Mutating a nanobody against a Lactobacillaceae RES domain-containing protein

A tyrosine on a loop of the target, a RES domain-containing protein from Lactobacillaceae, offered two kinds of contact at once: a ring for nonpolar side chains and a hydroxyl for hydrogen bonding. The binder facing it was a 123-residue nanobody. All structures and changes in binding described here were predicted, and none was measured.

Target sequence: MAKNQQMGTNTSLYKPNEVNEKYHDGEETLFYSSLTKKTAKGVIKKRYEHACLIDFSDSKKLSSAIKDELNSKIIVSYQALKPLQ

Starting nanobody: QVQLVESGGGLAQAGGSLRLSCAASGRTVRGALLAWFRQPPGKEREFVAAGLWYDPSTYYADSVKGRFTISRDNAKNTVYLQMNSLKPEDTAVYYCAALGFPPGDSSDDKDYWGQGTQVTVSS

In silico complex, binder last:
Amino acid sequence: MAKNQQMGTNTSLYKPNEVNEKYHDGEETLFYSSLTKKTAKGVIKKRYEHACLIDFSDSKKLSSAIKDELNSKIIVSYQALKPLQ
Amino acid sequence: QVQLVESGGGLAQAGGSLRLSCAASGRTVRGALLAWFRQPPGKEREFVAAGLWYDPSTYYADSVKGRFTISRDNAKNTVYLQMNSLKPEDTAVYYCAALGFPPGDSSDDKDYWGQGTQVTVSS
Repeated sequence: MAKNQQMGTNTSLYKPNEVNEKYHDGEETLFYSSLTKKTAKGVIKKRYEHACLIDFSDSKKLSSAIKDELNSKIIVSYQALKPLQ
Repeated sequence: QVQLVESGGGLAQAGGSLRLSCAASGRTVRGALLAWFRQPPGKEREFVAAGLWYDPSTYYADSVKGRFTISRDNAKNTVYLQMNSLKPEDTAVYYCAALGFPPGDSSDDKDYWGQGTQVTVSS
């Protein structure tokens, strides 16, 4: 076994469960984080077992300062997601 | 780029304790999911624990819940795994990971991994 090479092939970080199967890559959702301090809209970029990566570059509610600090990406738990209205 | 360096592994007796550290350098990992994984001998890598930056939410595999605690020190850009009540089945290489893209980089959603630290628990 190559020492670090199995990281990409043997380390699936997405393990389907009842919570994460409800969401899809590319889906728009509302999210909240203490880093953003407000609920905002973003796009699910990647799902993990217990959390997902959100791209919020198109958000109109979040400032350019927070977008620059976080490169418009954040990881949030699925429990921090809310349906679009 | 982000570099992750694990330390604190070693030999422990069953029932003992170890504290693993994962120091991040390079770009900040603020906003990333900070996680520990382990690979037992002859088995696939498995999830151990994860925490969110600035959010108190933590997540544990059932096999370690109540025995392991993930924590972080924001000033040192370091995440910890406190391992108590160690068992021989906790023997594995432990990996730290920063999942999702760190701030200040226009790159895609890359995951960053440490090189791992060996933990061996003897009976």

Residues are numbered sequentially along each chain, without an antibody numbering scheme. At the start, the nanobody's CDR3 met that tyrosine, Y48, and the nearby K46. CDR1 reached the target's I75 and E69, CDR2 lay against its L35, H50 and I75, and the framework touched its N-terminal stretch. Each step mutated the nanobody and was compared with the current lead, the best design up to that point.

The first step was L99H in CDR3, where the leucine rested against the target's L13 and Y48. Here is what L99H did to this binder: it kept predicted affinity about the same. The histidine only grazed L13, Y48 and I75, and the nanobody shifted, losing a salt bridge to K46 and a backbone hydrogen bond to Y48. New contacts with L13 and N71 elsewhere may have compensated. The starting design remained the current lead.

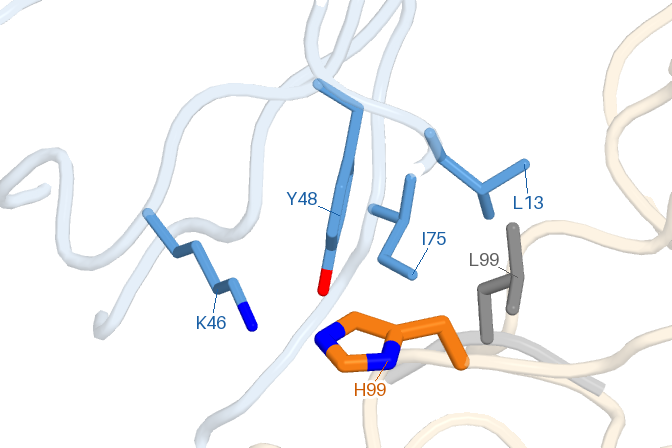
L99H, with the old side chain in gray, the new one in orange and the target's L13, K46, Y48 and I75 in blue. Dashes in these pictures mark polar contacts in a single prediction; the discussion ignores those that don't recur across predictions.

A32M lengthened a CDR1 alanine that lightly touched the target's I75. The mutation left modelled affinity essentially as it was. Methionine made no more of I75 than alanine had, suggesting that extra nonpolar bulk found little to do here, and it was not kept.

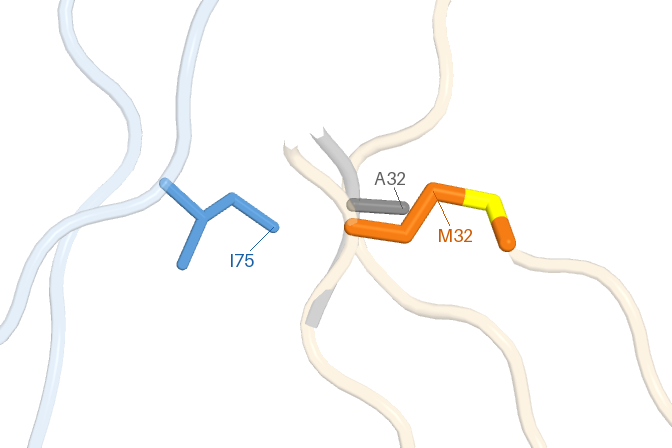
A32M beside the target's I75.

D111H replaced a CDR3 aspartate that formed a salt bridge with the target's K46 and a hydrogen bond with Y48. The variant's predicted grip neither tightened nor loosened appreciably. In a shifted pose, histidine merely brushed Y48. Those polar bonds were apparently dispensable, perhaps because water competes well for such groups. The current lead stood.

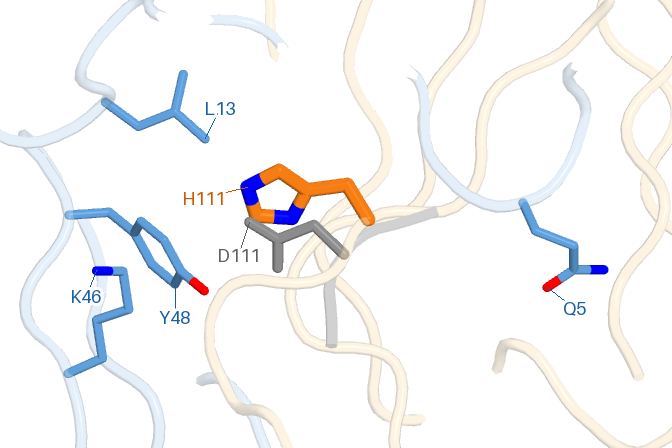
D111H with the target's Q5, L13, K46 and Y48.

G31V added a side chain to a CDR1 glycine whose backbone was hydrogen-bonded to that of the target's I75. For this binder, computed affinity hardly moved. Valine lay against L70, K73 and I74, but the pose changed, the backbone bond disappeared and the binder's R30 left the target's L35. This looked like an even trade, and glycine stayed.

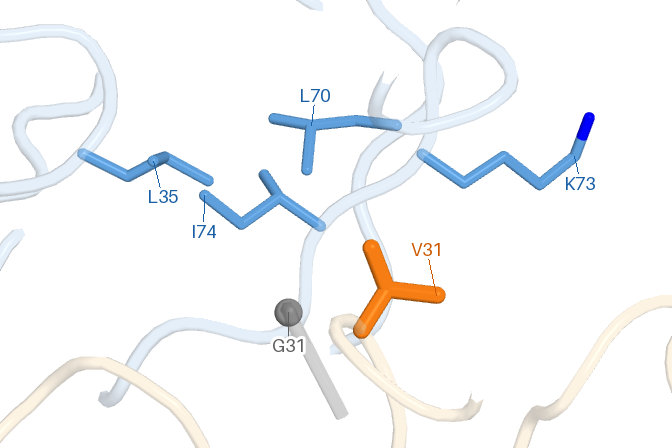
G31V among the target's L35, L70, K73 and I74.

D111Y put an aromatic ring in place of the aspartate bonded to the target's K46 and Y48. Predicted affinity for the target was left much as before. Tyrosine leaned on T11 and L13 and hydrogen-bonded to the T11 backbone. As the nanobody moved, its D109 took over the K46 salt bridge, which may explain the tolerance. The mutation was not carried forward.

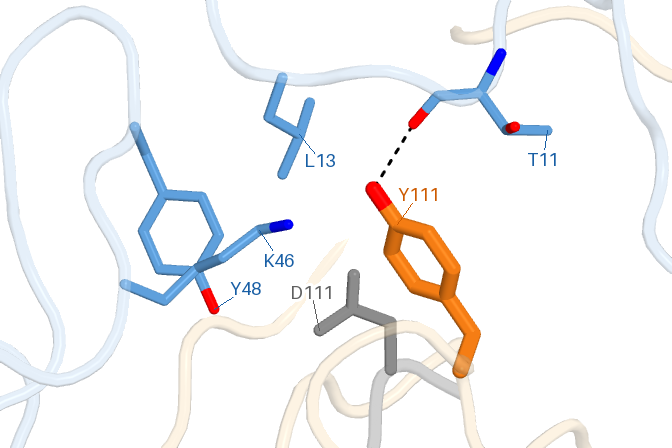
D111Y with the target's T11, L13, K46 and Y48.

Y59W enlarged a CDR2 ring that lay against the target's H50. The modelled grip on the target tightened. Tryptophan kept H50 and also reached S77, while the repositioned nanobody gained a contact with I74 and gave up framework contacts with M7. The broader ring probably covered this patch more fully. Y59W became the current lead.

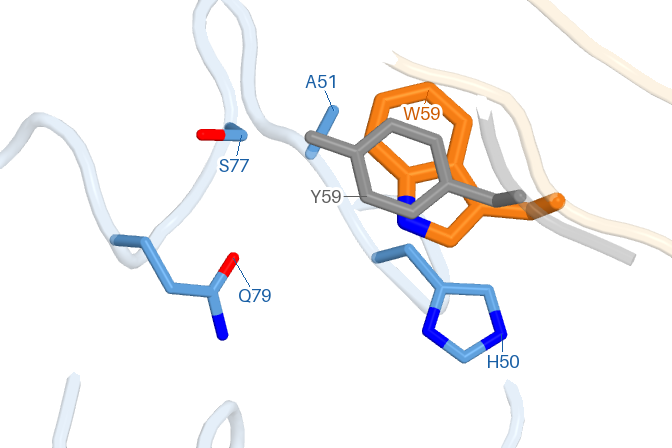
Y59W near the target's H50, A51, S77 and Q79.

S57L changed a nearby CDR2 serine that had no consistent contact with the target. In this binder, the mutation raised predicted affinity. Leucine settled against H50 and S77, and with a change of pose the binder's W59 added the target's E49 and A51, although D111 lost its salt bridge. Leucine and tryptophan likely formed a joint nonpolar surface around H50. The current lead now carried Y59W/S57L.

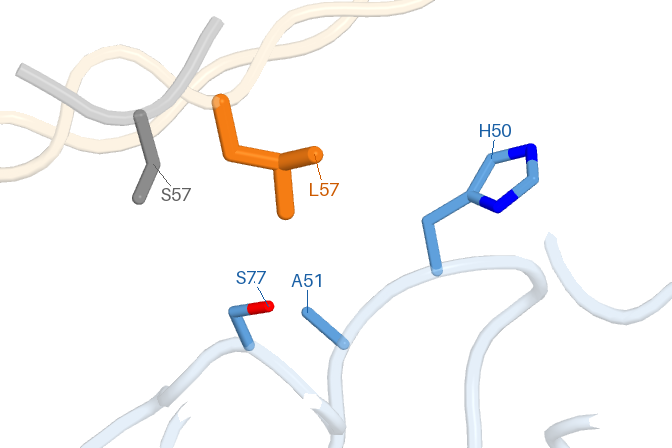
S57L facing the target's H50, A51 and S77.

L99H was then tried on this background, where the leucine contacted the target's L13 but no longer Y48. It improved computed affinity for the target. Histidine sat against both L13 and Y48, while the pose adjusted and W59 let go of A51. The same mutation had been neutral in the starting design, so the CDR2 changes had plausibly placed position 99 where a flat ring could fit. The current lead became Y59W/S57L/L99H.

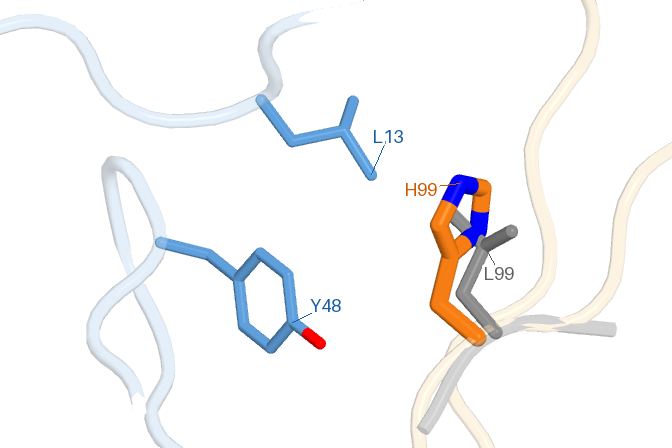
L99H with the target's L13 and Y48.

D109Y replaced the CDR3 aspartate that now lay against the target's K46, formed a salt bridge with it and hydrogen-bonded to Y48. The variant's predicted grip loosened. Tyrosine touched K46 and L53 and hydrogen-bonded to K46, but the charge pairing and the Y48 bond were gone. The binder's Y54 also traded its bond to S34 for one to I75. With D111 no longer paired to K46, an acid at 109 probably mattered more than added surface, and it was retained.

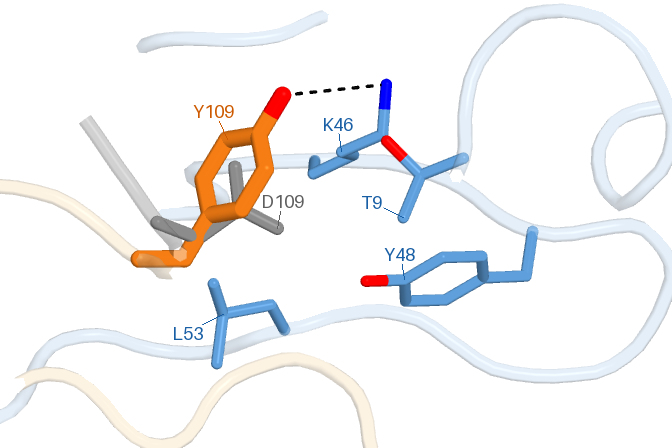
D109Y with the target's T9, K46, Y48 and L53.

L57I swapped the CDR2 leucine resting on the target's H50 and S77 for its isomer. Here the mutation sharply lowered modelled affinity. Isoleucine found no lasting contact, the nanobody moved, and Y54 lost its backbone hydrogen bond to the target's S34. Branching nearer the backbone presumably gave the wrong shape for this patch, so leucine stayed.

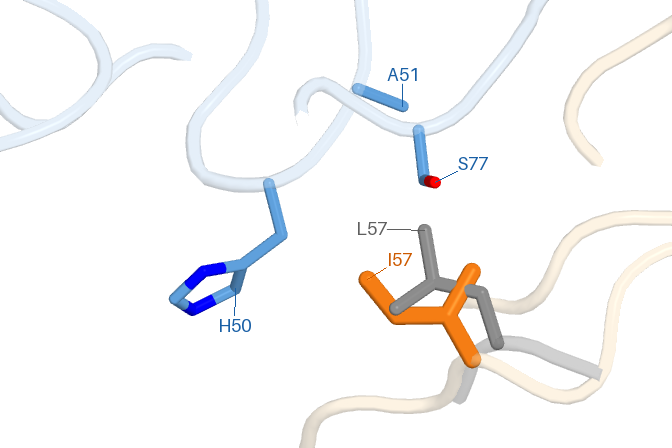
L57I near the target's H50, A51 and S77.

L57M offered an unbranched chain in place of that same leucine on H50 and S77. It greatly weakened predicted affinity for the target. Methionine only skimmed S77, and the nanobody lost contacts with V76 and E49, which gains around Y54 did not offset. Taken with isoleucine, this suggested that leucine's particular shape counted for more than nonpolar character alone. The current lead was unchanged.

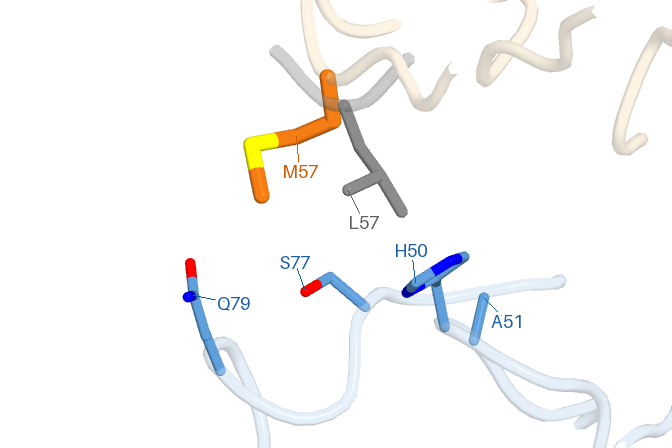
L57M with the target's H50, A51, S77 and Q79.

S107T added a methyl group to a CDR3 serine in faint contact with the target's K45. The computed grip was neither noticeably tighter nor looser. Threonine touched K45 just as faintly, as might be expected at the rim of an interface, though the binder's P102 lost its backbone bond to the target's N71. The mutation was set aside.

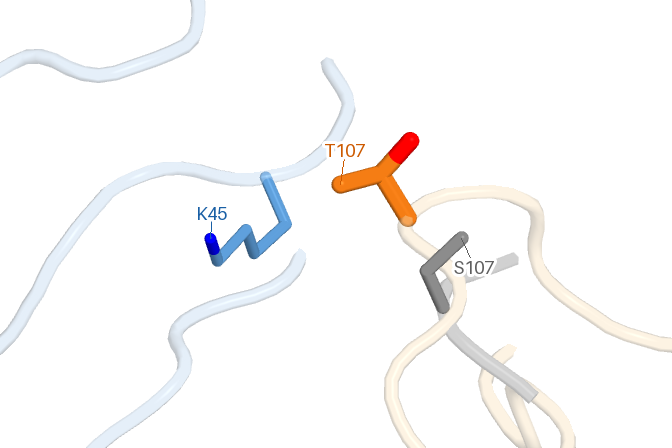
S107T beside the target's K45.

D55K reversed the charge of a CDR2 residue that brushed the target's S33 and S34. The effect on this binder was a steep fall in predicted affinity. Lysine held no stable contact, and in the altered pose Y54 lost its bond to S34, L52 left V76 and L57 left H50. The aspartate's own slight contacts did not explain so large a loss; it may have supported the shape of CDR2. It stayed in the current lead.

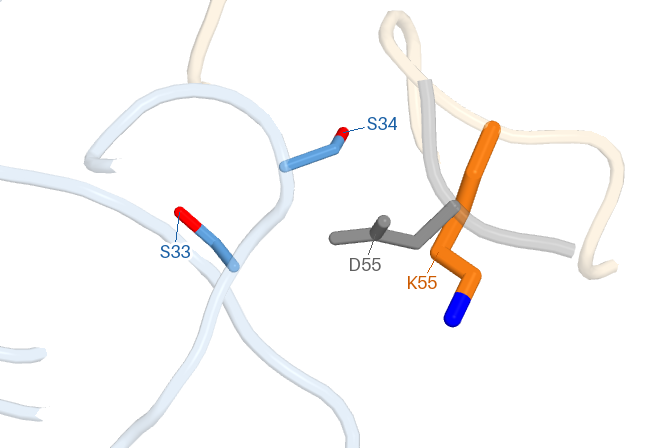
D55K near the target's S33 and S34.

T28R placed a long, basic side chain in CDR1, where threonine lay against the target's E69. Modelled affinity for the target stayed about level. Arginine rested on L70 and N71 and formed no salt bridge with E69, so it seemingly exchanged one peripheral contact for another. Threonine was kept.

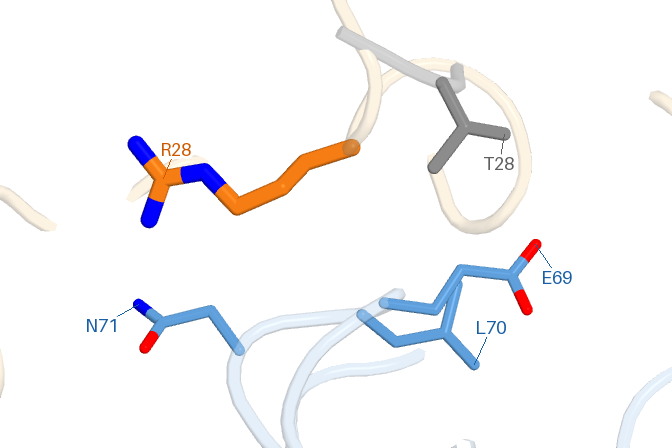
T28R with the target's E69, L70 and N71.

P102Q replaced a CDR3 proline that leaned on the target's K73 and made a backbone hydrogen bond to N71. The predicted grip loosened greatly. Glutamine touched both residues but lacked the bond, and the nanobody shifted, losing contacts with L13, V76 and H50. Proline restricts the backbone and may have held CDR3 in a shape that supported the wider interface. The current lead stood.

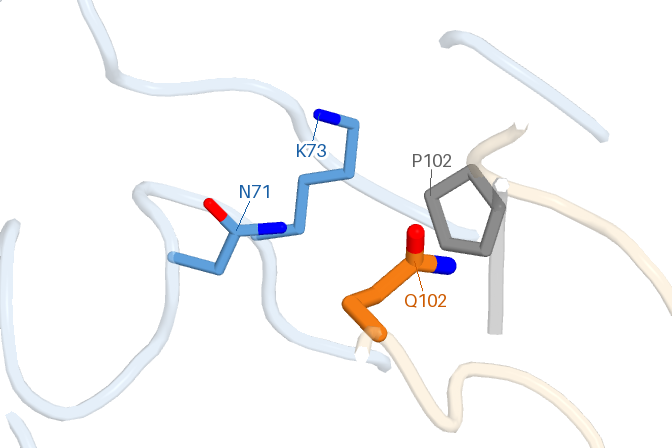
P102Q with the target's N71 and K73, the old binder laid onto the new pose.

A32D introduced a charge at the CDR1 alanine that grazed the target's I75. In this binder it cut computed affinity severely. Aspartate pressed against I75, the pose changed, and G31 lost its backbone bond to that residue. The binder's R30 abandoned the target's L35 and E69 for L70 and K73. Since methionine had been tolerated here in the starting design, the likely problem was charge beside a nonpolar side chain. Alanine remained.

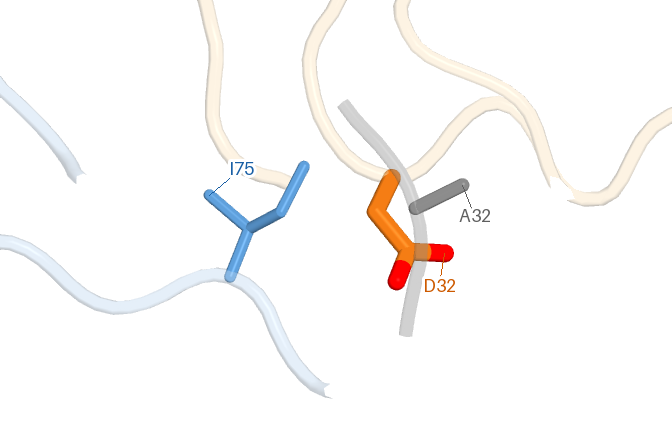
A32D beside the target's I75.

L33F enlarged a CDR1 leucine that contacted the target's Y48 and I75. It markedly weakened predicted affinity for the target. Phenylalanine kept both contacts and added L13, but the binder's H99 lost L13, R30 lost L35 and W59 lost E49. New CDR3 contacts with Y48, L53 and K73 did not compensate. The ring probably crowded space that L33 and H99 had shared well, and it was not adopted.

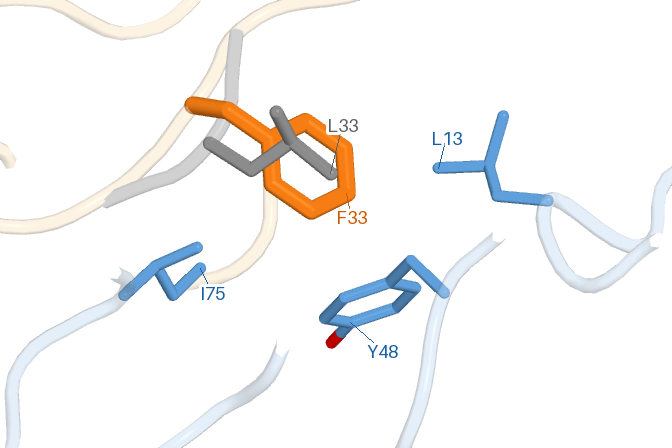
L33F among the target's L13, Y48 and I75.

The best design overall was Y59W/S57L/L99H, with far better predicted binding than the start and a confidently modelled interface.

Final nanobody: QVQLVESGGGLAQAGGSLRLSCAASGRTVRGALLAWFRQPPGKEREFVAAGLWYDPLTWYADSVKGRFTISRDNAKNTVYLQMNSLKPEDTAVYYCAAHGFPPGDSSDDKDYWGQGTQVTVSS

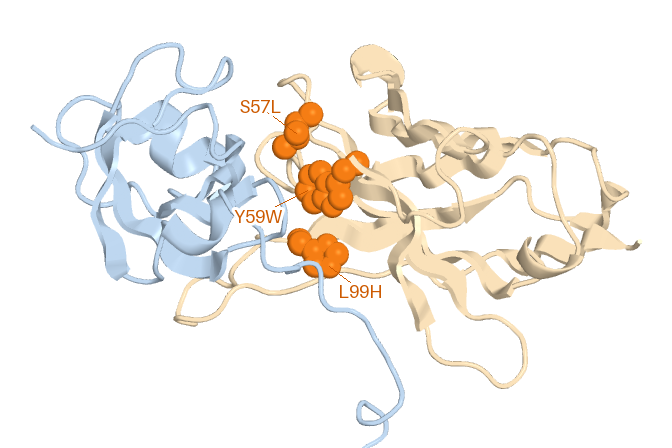
The final complex, with the target in pale blue, the binder in pale orange and the side chains that differ from the start as orange spheres.

The predictions favored a binder that covered the target's E49, H50 and S77 with a broad ring at position 59 and leucine specifically at 57. Around the target's L13, Y48 and I75, they favored leucine at 33 and, once the CDR2 mutations were present, histidine at 99. They also favored an acid at 109 for K46 and Y48, and proline at 102 beside N71 and K73. The best design retained the salt bridge from its R30 to E69, and backbone hydrogen bonds from its G31 to I75 and its Y54 to S34.

The mutations tried at binder positions 28, 31, 107 and 111 made little predicted difference. The models argued against a negative charge at 32, lysine at 55, isoleucine or methionine at 57, glutamine at 102, and aromatic rings at 33 or 109, even where the replacement touched more of the target.